# Fitting a nanobody to SdhE

A glutamate projects from a helix of SdhE, the FAD assembly factor of Pseudomonadota, right beside a patch of hydrophobic side chains. A nanobody (VHH) of 113 residues is modelled against this surface. Every structure and every change in binding described here is a computer prediction rather than an experimental observation.

Target sequence: MLNAEILREAEQRRLAWRCRRGMLELDIVLQRFVSEHFSGLTLAEMEQLDALLELPDNVFWDLVQGVNPQPGMAQSSIILEKLRASRPSAEQEAA

Starting nanobody: EVQLVESGGGVVQPGGSLRLSCVASRIDVGLSTNAWYRQTPGNQRDWLATISIAGTTYYADSVKGRFTVSRDNAKNTVYLQMNSLRPEDTALYYCRDSKHGYWGQGTLVTVSS

The two are predicted to dock like this:
């Protein structure tokens, strides 16, 4: 019998694989995000993360940094807030 | 077993419009993230647009304001409306589904005067 735990675990494994991008800054943020938030993501949040992970690294990183807005930023705001909070020393990067 | 079939490519003049279609079989396009890419000879595939399961859209800067991704779940089809076409838009266009790494065969768009 397939249940919600099996589907959730499979989706989490798929998304975690996708969180390894090869861009150092983004990978640091994604690693912390996975550690801090994956167990608590709703299905809807995982679906929004799925879309962000389909973007090129530079586009995704721009969204995390709050620059170059896209039409979908409002609908993804919860995931983006969590990603921004997972940045190391994020407040020190503002000038 | 899963198939994505792109169509709607052709030859158009600069400033023209085309609508590409990506018809899926054995998956439901409404249950995955869908994206469009293009490729020119000798280059890697360039991302153009993404539409999430909830319908949220994202675009590359090179196509913002000119291209629109959309989806019709009843027809199991993803679309790319391309307006104000330019010679540099000439490429082979592919759709992609996030839940598997399948690429279709692509549909050719040629923009020439």
């Amino acid at each position: 019998m397939l249940n919600a735990e099996i589907l959730r675990e499979a989706e989490q494994r798929r998304l975690a694989w996708r969180c390894r991008r090869g861009m150092l800054e983004l990978d640091i943020v994604l690693q912390r995000f996975v550690s801090e938030h994956f167990s608590g993501l709703t299905l809807a949040e995982m679906e929004q993360l799925d879309a962000l992970l389909e973007l090129p690294d530079n586009v995704f990183w721009d969204l995390v940094q709050g620059v170059n807005p896209q039409p979908g930023m409002a609908q993804s705001s919860i995931i983006l807030e969590k990603l921004r909070a997972s940045r190391p020393s994020a407040e020190q990067e503002a000038a | 077993e899963v198939q994505l079939v792109e169509s709607g490519g052709g030859v158009v003049q600069p400033g023209g419009s085309l609508r590409l279609s990506c018809v899926a079989s054995r998956i439901d396009v409404g249950l995955s993230t869908n994206a469009w890419y293009r490729q020119t000879p000798g280059n890697q595939r360039d991302w153009l647009a993404t539409i999430s399961i909830a319908g949220t859209t994202y675009y590359a800067d090179s196509v913002k304001g000119r291209f629109t991704v959309s989806r019709d779940n009843a027809k199991n089809t993803v679309y790319l409306q391309m307006n104000s076409l330019r010679p540099e838009d000439t490429a082979l266009y592919y759709c992609r589904d996030s839940k598997h790494g399948y690429w279709g065969q692509g549909t050719l768009v040629t923009v020439s005067s």

Residues are numbered sequentially along each chain, without an antibody numbering scheme. The glutamate is target E54, which forms a salt bridge with binder R96. Nearby, target D50 hydrogen-bonds to binder T33 and S98, while target L55, P56 and V59 lie against W47 of the nanobody framework. Each step mutates the parent sequence, meaning the best design up to that point.

## T to G at position 50

Binder T50, in CDR2, only grazes target A51, E54 and L55. What happens when glycine removes its side chain?

The variant underperforms the parent sequence in silico by a wide margin and is dropped. No reliable binding arrangement emerges. Such light contacts do not explain so large a loss, though glycine may loosen the strand that supports CDR2.

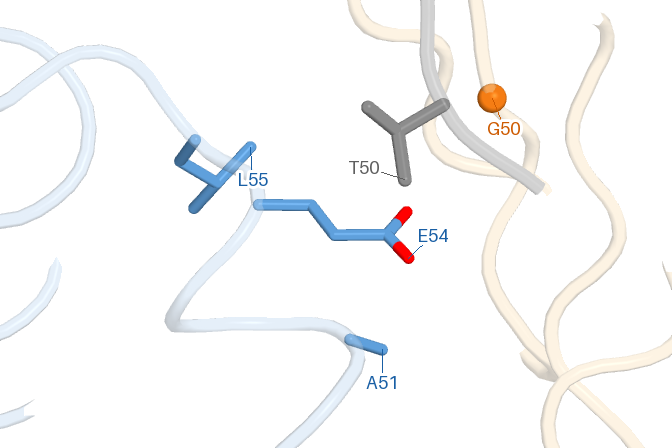
T to G at position 50 beside target A51, E54 and L55, with the old side chain in gray, the new residue in orange and target residues in blue. Dashes in these pictures mark polar contacts in a single prediction; only those that persist from model to model count as bonds in the text.

## Y to K at position 58

Binder Y58, also in CDR2, rests against target L52, L55, L63 and Q70. How does lysine fare in its place?

It underperforms heavily in silico, so tyrosine stays. The nanobody cannot be placed on the target with confidence. Three leucines offer a positive charge little compensation for leaving water, and a thin, flexible chain probably covers them less well than a ring.

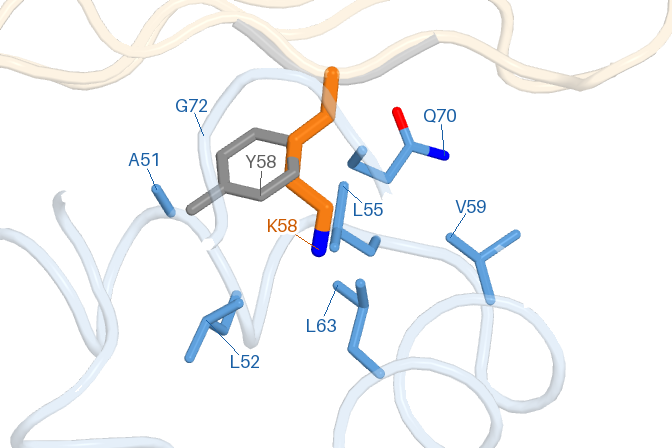
Y to K at position 58, overlaid on the parent pose near target L52, L55, L63 and Q70.

## A to L at position 35

In CDR1, binder A35 makes marginal contact with target E54. What does the longer reach of leucine do?

In silico, this mutation greatly underperforms and is discarded. The binding geometry becomes uncertain. A branched hydrocarbon may crowd the charged E54 or the nanobody's own neighboring side chains.

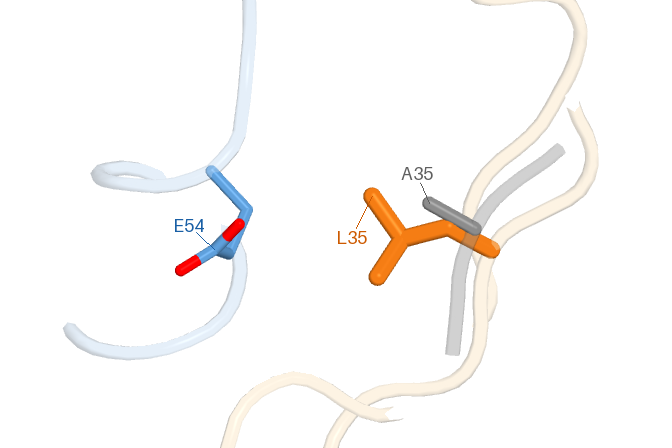
A to L at position 35, with target E54.

## S to F at position 52 and Y to I at position 58

Binder S52 in CDR2 brushes target Q48 and A51, while binder Y58 covers the three target leucines and Q70. What follows from adding a ring at one position and removing it at the other?

The pair underperforms in silico, and neither mutation is kept. There is no dependable model of the complex. Phenylalanine may be too bulky, or isoleucine may cover the leucines poorly, but this step cannot separate the two.

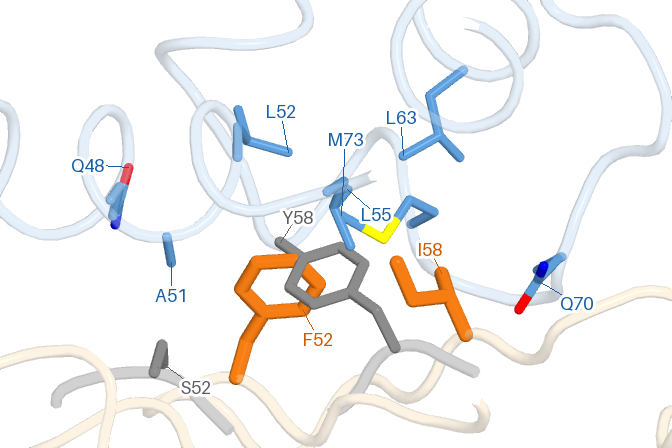
S to F at position 52 and Y to I at position 58, with target Q48, A51, L52, L55 and L63.

## S to K at position 98 and K to W at position 99

In CDR3, binder S98 hydrogen-bonds to target D50, lies against E54 and bonds through its backbone to R14. Binder K99 just reaches that same arginine. How does the loop respond to two larger residues?

The variant underperforms severely in silico, leaving the parent sequence in place. Its position on the target is unresolved. Lysine could complement the nearby acids in charge yet be too long for serine's space, and the tryptophan may also contribute.

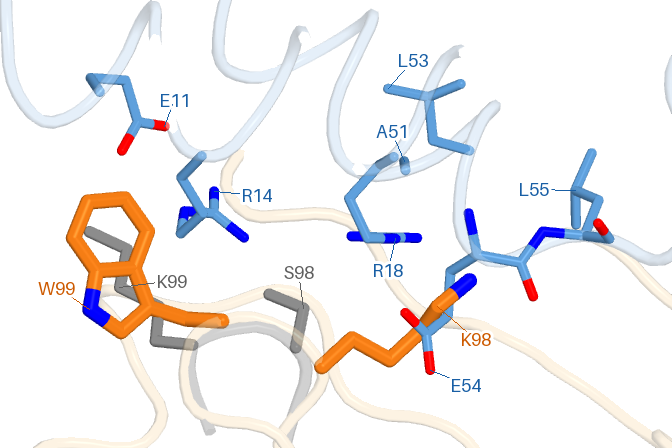
S to K at position 98 and K to W at position 99, overlaid on the parent pose near target E11, R14, R18 and E54.

## A to M at position 35 and S to N at position 98

Binder A35 sits at the edge of target E54, and binder S98 engages target R14, D50 and E54. What if they become a flexible methionine and a neutral, polar asparagine?

Together they underperform by a large margin in silico and are set aside. No convincing complex is predicted. Both add bulk near E54, so crowding is plausible, though either could be responsible.

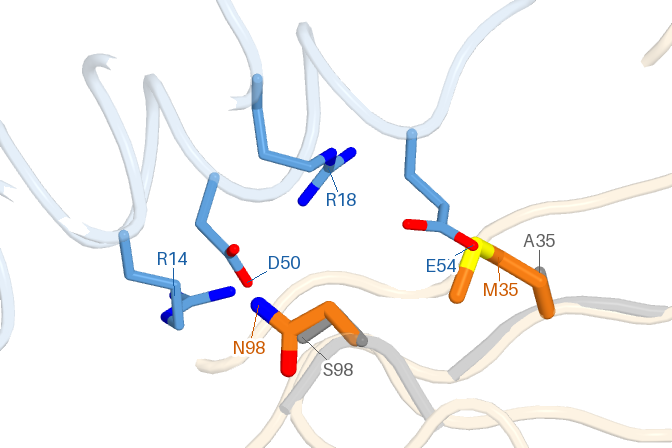
A to M at position 35 and S to N at position 98, overlaid on the parent pose near target R14, D50 and E54.

## Y to F at position 58

Binder Y58 meets target L52, L55, L63 and Q70. What is the effect of removing only its hydroxyl group?

The variant outperforms the parent sequence in silico and takes its place. F58 keeps all four contacts and adds target A51 and M73. A hydroxyl is costly to bury without a partner, so the plain ring probably settles more easily into this largely hydrophobic patch.

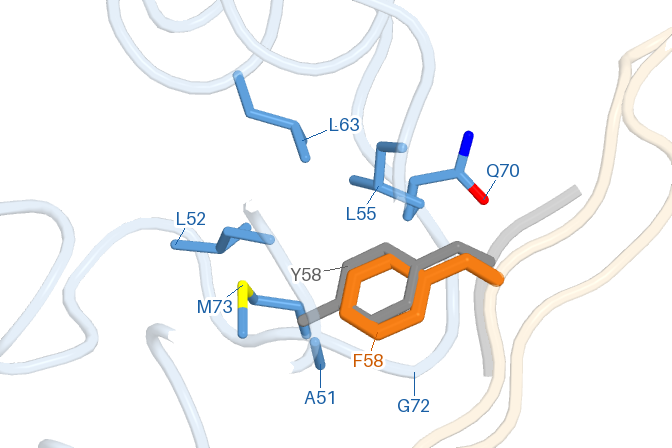
Y to F at position 58, among target A51, L52, L55, L63, Q70 and M73.

## S to D at position 98

Binder S98 touches both a basic target residue, R14, and two acidic ones, D50 and E54. How does a negative charge fare among them?

Aspartate sharply underperforms in silico, and serine remains. The prediction settles on no trustworthy arrangement. Repulsion from the two acids may contribute, but a broader reading, which also fits the lysine and asparagine variants, is that the site suits a small hydroxyl able to bond to D50.

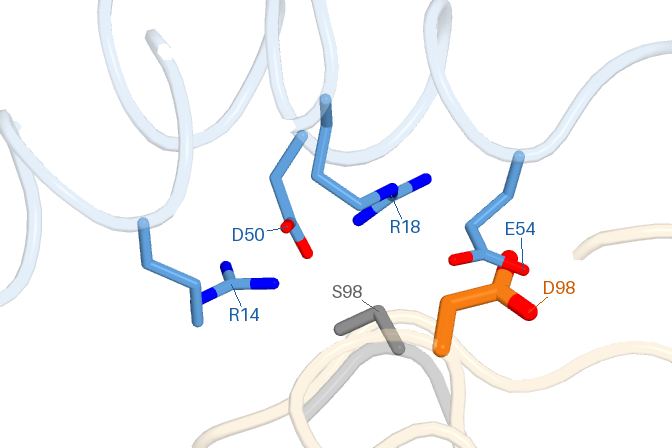
S to D at position 98, overlaid on the parent pose near target R14, R18, D50 and E54.

## T to R at position 50

In the current parent sequence, binder T50 leans on target L55, close to the acidic E54. What does arginine bring?

This mutation underperforms drastically in silico and is not retained. Its contacts cannot be assigned reliably. Arginine is probably too large for the space, and since glycine also fares poorly, the position seems to call for something of threonine's size and shape.

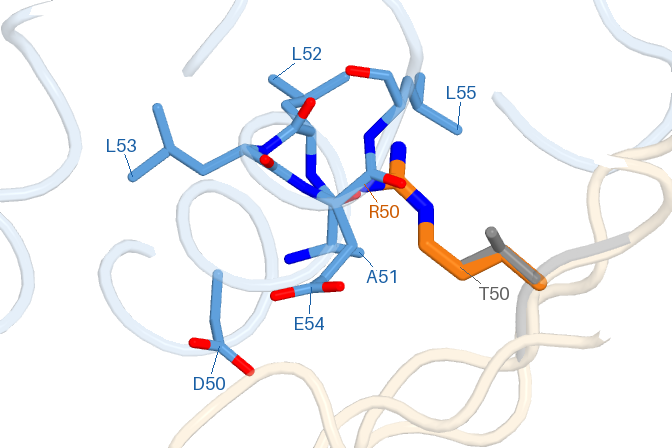
T to R at position 50, overlaid on the parent pose near target D50, A51, E54 and L55.

## I to V at position 53 and T to Q at position 56

Within CDR2, binder I53 touches target E47, and binder T56 lies against target loop residues G72 and M73. What comes of shortening the first and lengthening the second?

The combination outperforms in silico, and both mutations enter the parent sequence. V53 still touches E47, while Q56 contacts G72 but no longer M73. These contacts do not explain the gain, and neither mutation can be credited alone.

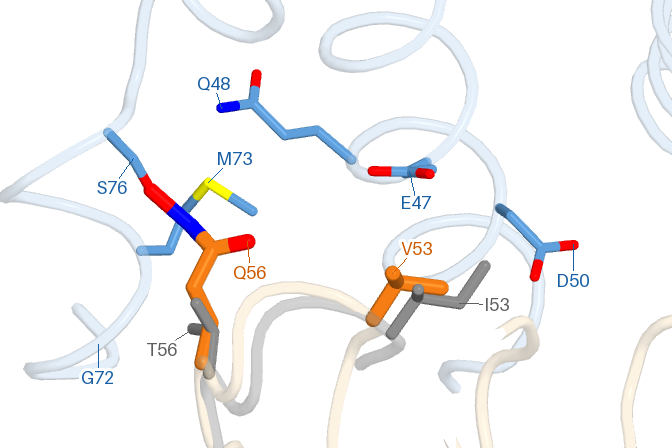
I to V at position 53 and T to Q at position 56, with target E47, G72 and M73.

## T to Y at position 33

Binder T33 in CDR1 hydrogen-bonds to target D50 through both backbone and side chain. It also bonds to the backbone of target A51 and nestles against D50, A51 and E54. What happens with a hydroxyl carried on a ring?

Tyrosine underperforms by a long way in silico and is rejected. No well-defined complex results. Its hydroxyl sits much farther from the backbone, so it probably cannot reproduce threonine's close fit to the helix.

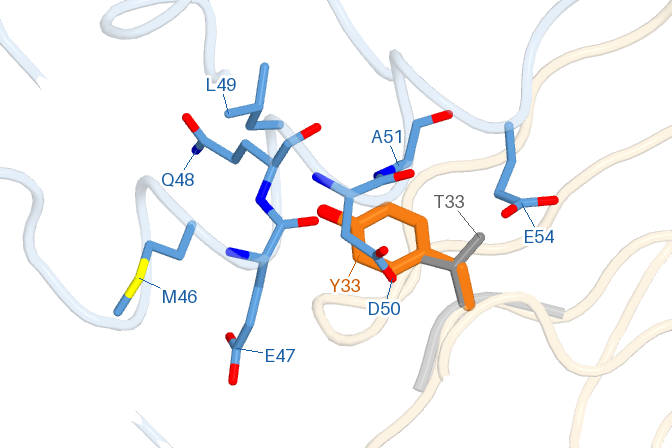
T to Y at position 33, overlaid on the parent pose near target E47, D50, A51 and E54.

## R to Y at position 96

Binder R96 in CDR3 forms the salt bridge with target E54. How does an uncharged aromatic residue compare?

In silico it underperforms markedly, by a wide gap, so arginine stays. Y96 touches E54, but the charge pairing is gone. Elsewhere, binder T33 loses its bond to the target A51 backbone, binder T50 leaves target L55, and binder S98 loses its backbone bond to target R14. The salt bridge appears to help hold the wider interface in register.

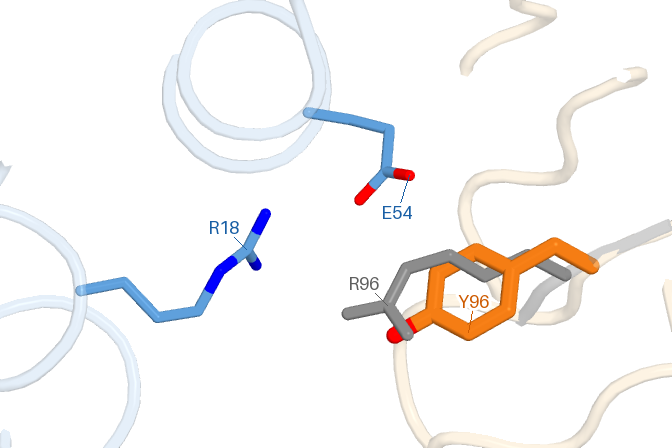
R to Y at position 96, with target R18 and E54.

## V to L at position 53

Binder V53 rests on target E47. Does one more carbon, with the branch moved outward, make a difference?

Leucine underperforms in silico, and valine is kept. L53 still meets E47, but binder T33 loses its hydrogen bond to the target A51 backbone. Valine and the earlier isoleucine both branch next to the backbone, a shape that may better preserve the fit of T33.

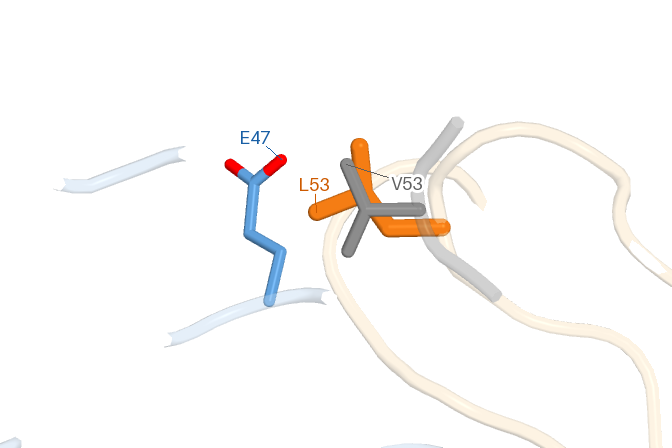
V to L at position 53, with target E47.

## T to P at position 33 and T to S at position 50

Binder T33 bonds to target D50 and A51 and touches E54, while binder T50 contacts target L55. What results from replacing both threonines?

The double mutation strongly underperforms in silico and goes no further. Its binding mode is uncertain. Proline has neither a backbone NH nor a hydroxyl to donate a hydrogen bond, and serine lacks the methyl group that may meet L55. Either loss could matter.

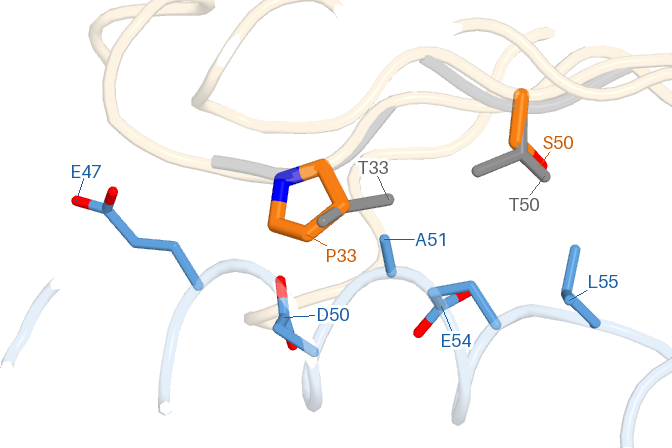
T to P at position 33 and T to S at position 50, overlaid on the parent pose near target D50, A51, E54 and L55.

## Y to A at position 59

Binder Y59 in CDR2 makes a backbone hydrogen bond to target Q70. What happens when its side chain shrinks to a methyl group?

The variant roughly matches the parent sequence in silico and is not adopted. A59 makes the same bond to Q70. Because the main chain supplies that interaction, the ring seems to add little to predicted binding.

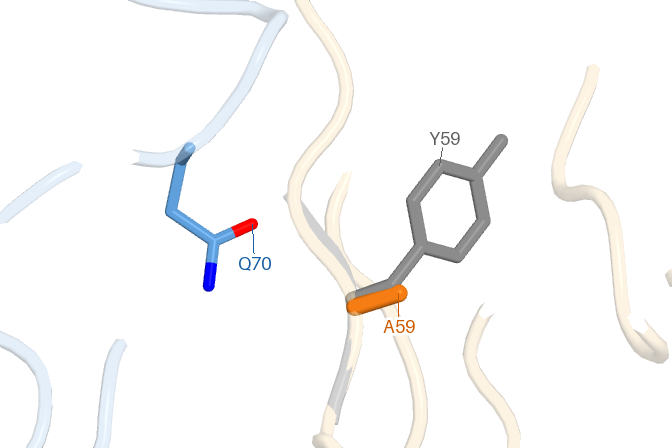
Y to A at position 59, with target Q70.

## R to I at position 96 and S to I at position 98

Binder R96 pairs with target E54, and binder S98 contacts target R14, D50 and E54. How do two hydrophobic side chains perform here?

They underperform badly in silico, and the parent sequence is unchanged. The nanobody finds no credible placement. Isoleucine's side chain can form neither a salt bridge nor a hydrogen bond, which probably leaves the target's acids without partners. Each mutation's share of the loss is unknown.

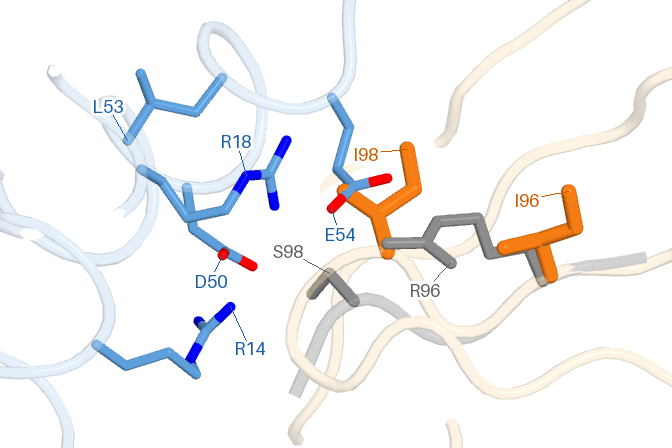
R to I at position 96 and S to I at position 98, overlaid on the parent pose near target R14, D50 and E54.

## K to H at position 99

Binder K99 now lies against target R14. What changes when an imidazole ring replaces its charged chain?

Histidine outperforms lysine in silico and joins the parent sequence. H99 lies against both target E11 and R14 and hydrogen-bonds to each. A neutral imidazole can donate and accept hydrogen bonds, which likely suits this acid and base. It may also relieve repulsion between lysine and R14.

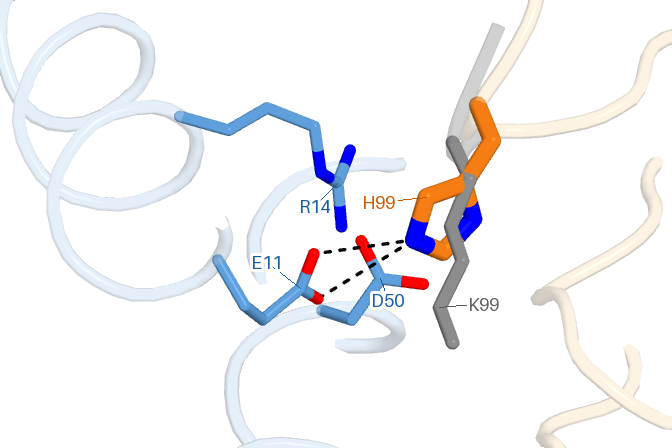
K to H at position 99, with target E11, R14 and D50.

## T to L at position 57

Binder T57 in CDR2 shares a backbone-to-backbone hydrogen bond with target G72. What does leucine do at this position?

The two designs perform about equally in silico, so threonine is retained. L57 preserves the bond to G72, which suggests that backbone placement matters more here than the choice between these side chains.

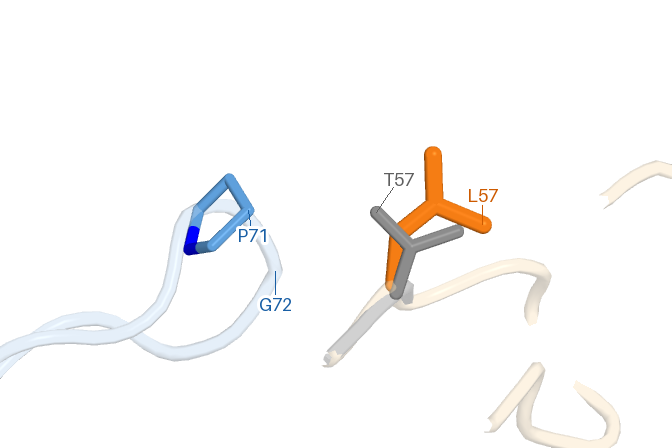
T to L at position 57, with target P71 and G72.

## S to W at position 32 and F to I at position 58

Binder S32 in CDR1 skims target D50, while binder F58 currently contacts target A51, L55, L63, Q70 and M73. What is the balance of gaining a ring in CDR1 and giving one up in CDR2?

The variant greatly underperforms in silico, and both mutations are dropped. W32 reaches target E11, while I58 keeps target L55, Q70 and M73 but loses A51 and L63. Binder T33 also stops packing against target D50, and binder T57 loses its bond to target G72. Poorer filling of the hydrophobic patch would fit both variants carrying I58, but neither isolates that mutation.

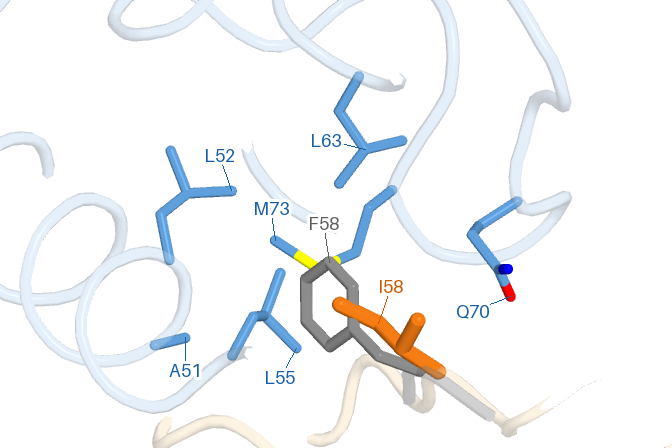
F to I at position 58, with target A51, L55, L63, Q70 and M73.

## The resulting nanobody

The best design carries I to V at position 53, T to Q at position 56, Y to F at position 58 and K to H at position 99. It far outperforms the starting nanobody in silico, and its interface is predicted with confidence. In this model, binder Q56 also hydrogen-bonds to the backbone of target G72, and binder Y59 touches target P71.

Final nanobody: EVQLVESGGGVVQPGGSLRLSCVASRIDVGLSTNAWYRQTPGNQRDWLATISVAGQTFYADSVKGRFTVSRDNAKNTVYLQMNSLRPEDTALYYCRDSHHGYWGQGTLVTVSS

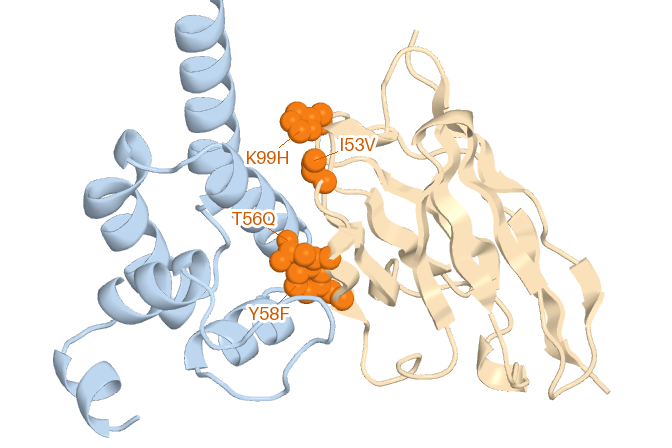
The whole final complex, with the target in pale blue, the binder in pale orange and the side chains that differ from the start as orange spheres.

## What SdhE wants from a binder

At target D50 and E54, the predictions favor a close polar fit: binder R96 for the salt bridge, and the small hydroxyl residues T33 and S98 for hydrogen bonds. Compact neighbors, A35 and T50, are preferred to every replacement tried.

On the hydrophobic patch around target L55 and L63, they favor phenylalanine at binder position 58, alongside W47, which makes modelled contacts but is never varied. Near target E11 and R14, they favor histidine at binder position 99, able to bond to both. Binder V53 and Q56 are favored as a pair. Binder positions 57 and 59 hold the target loop through their backbones and tolerate the substitutions tried.

The predictions argue against extra bulk at binder positions 33, 35, 50 and 98, glycine at 50, leucine at 53, lysine or other loss of the ring at 58, and removal of the positive charge that faces target E54.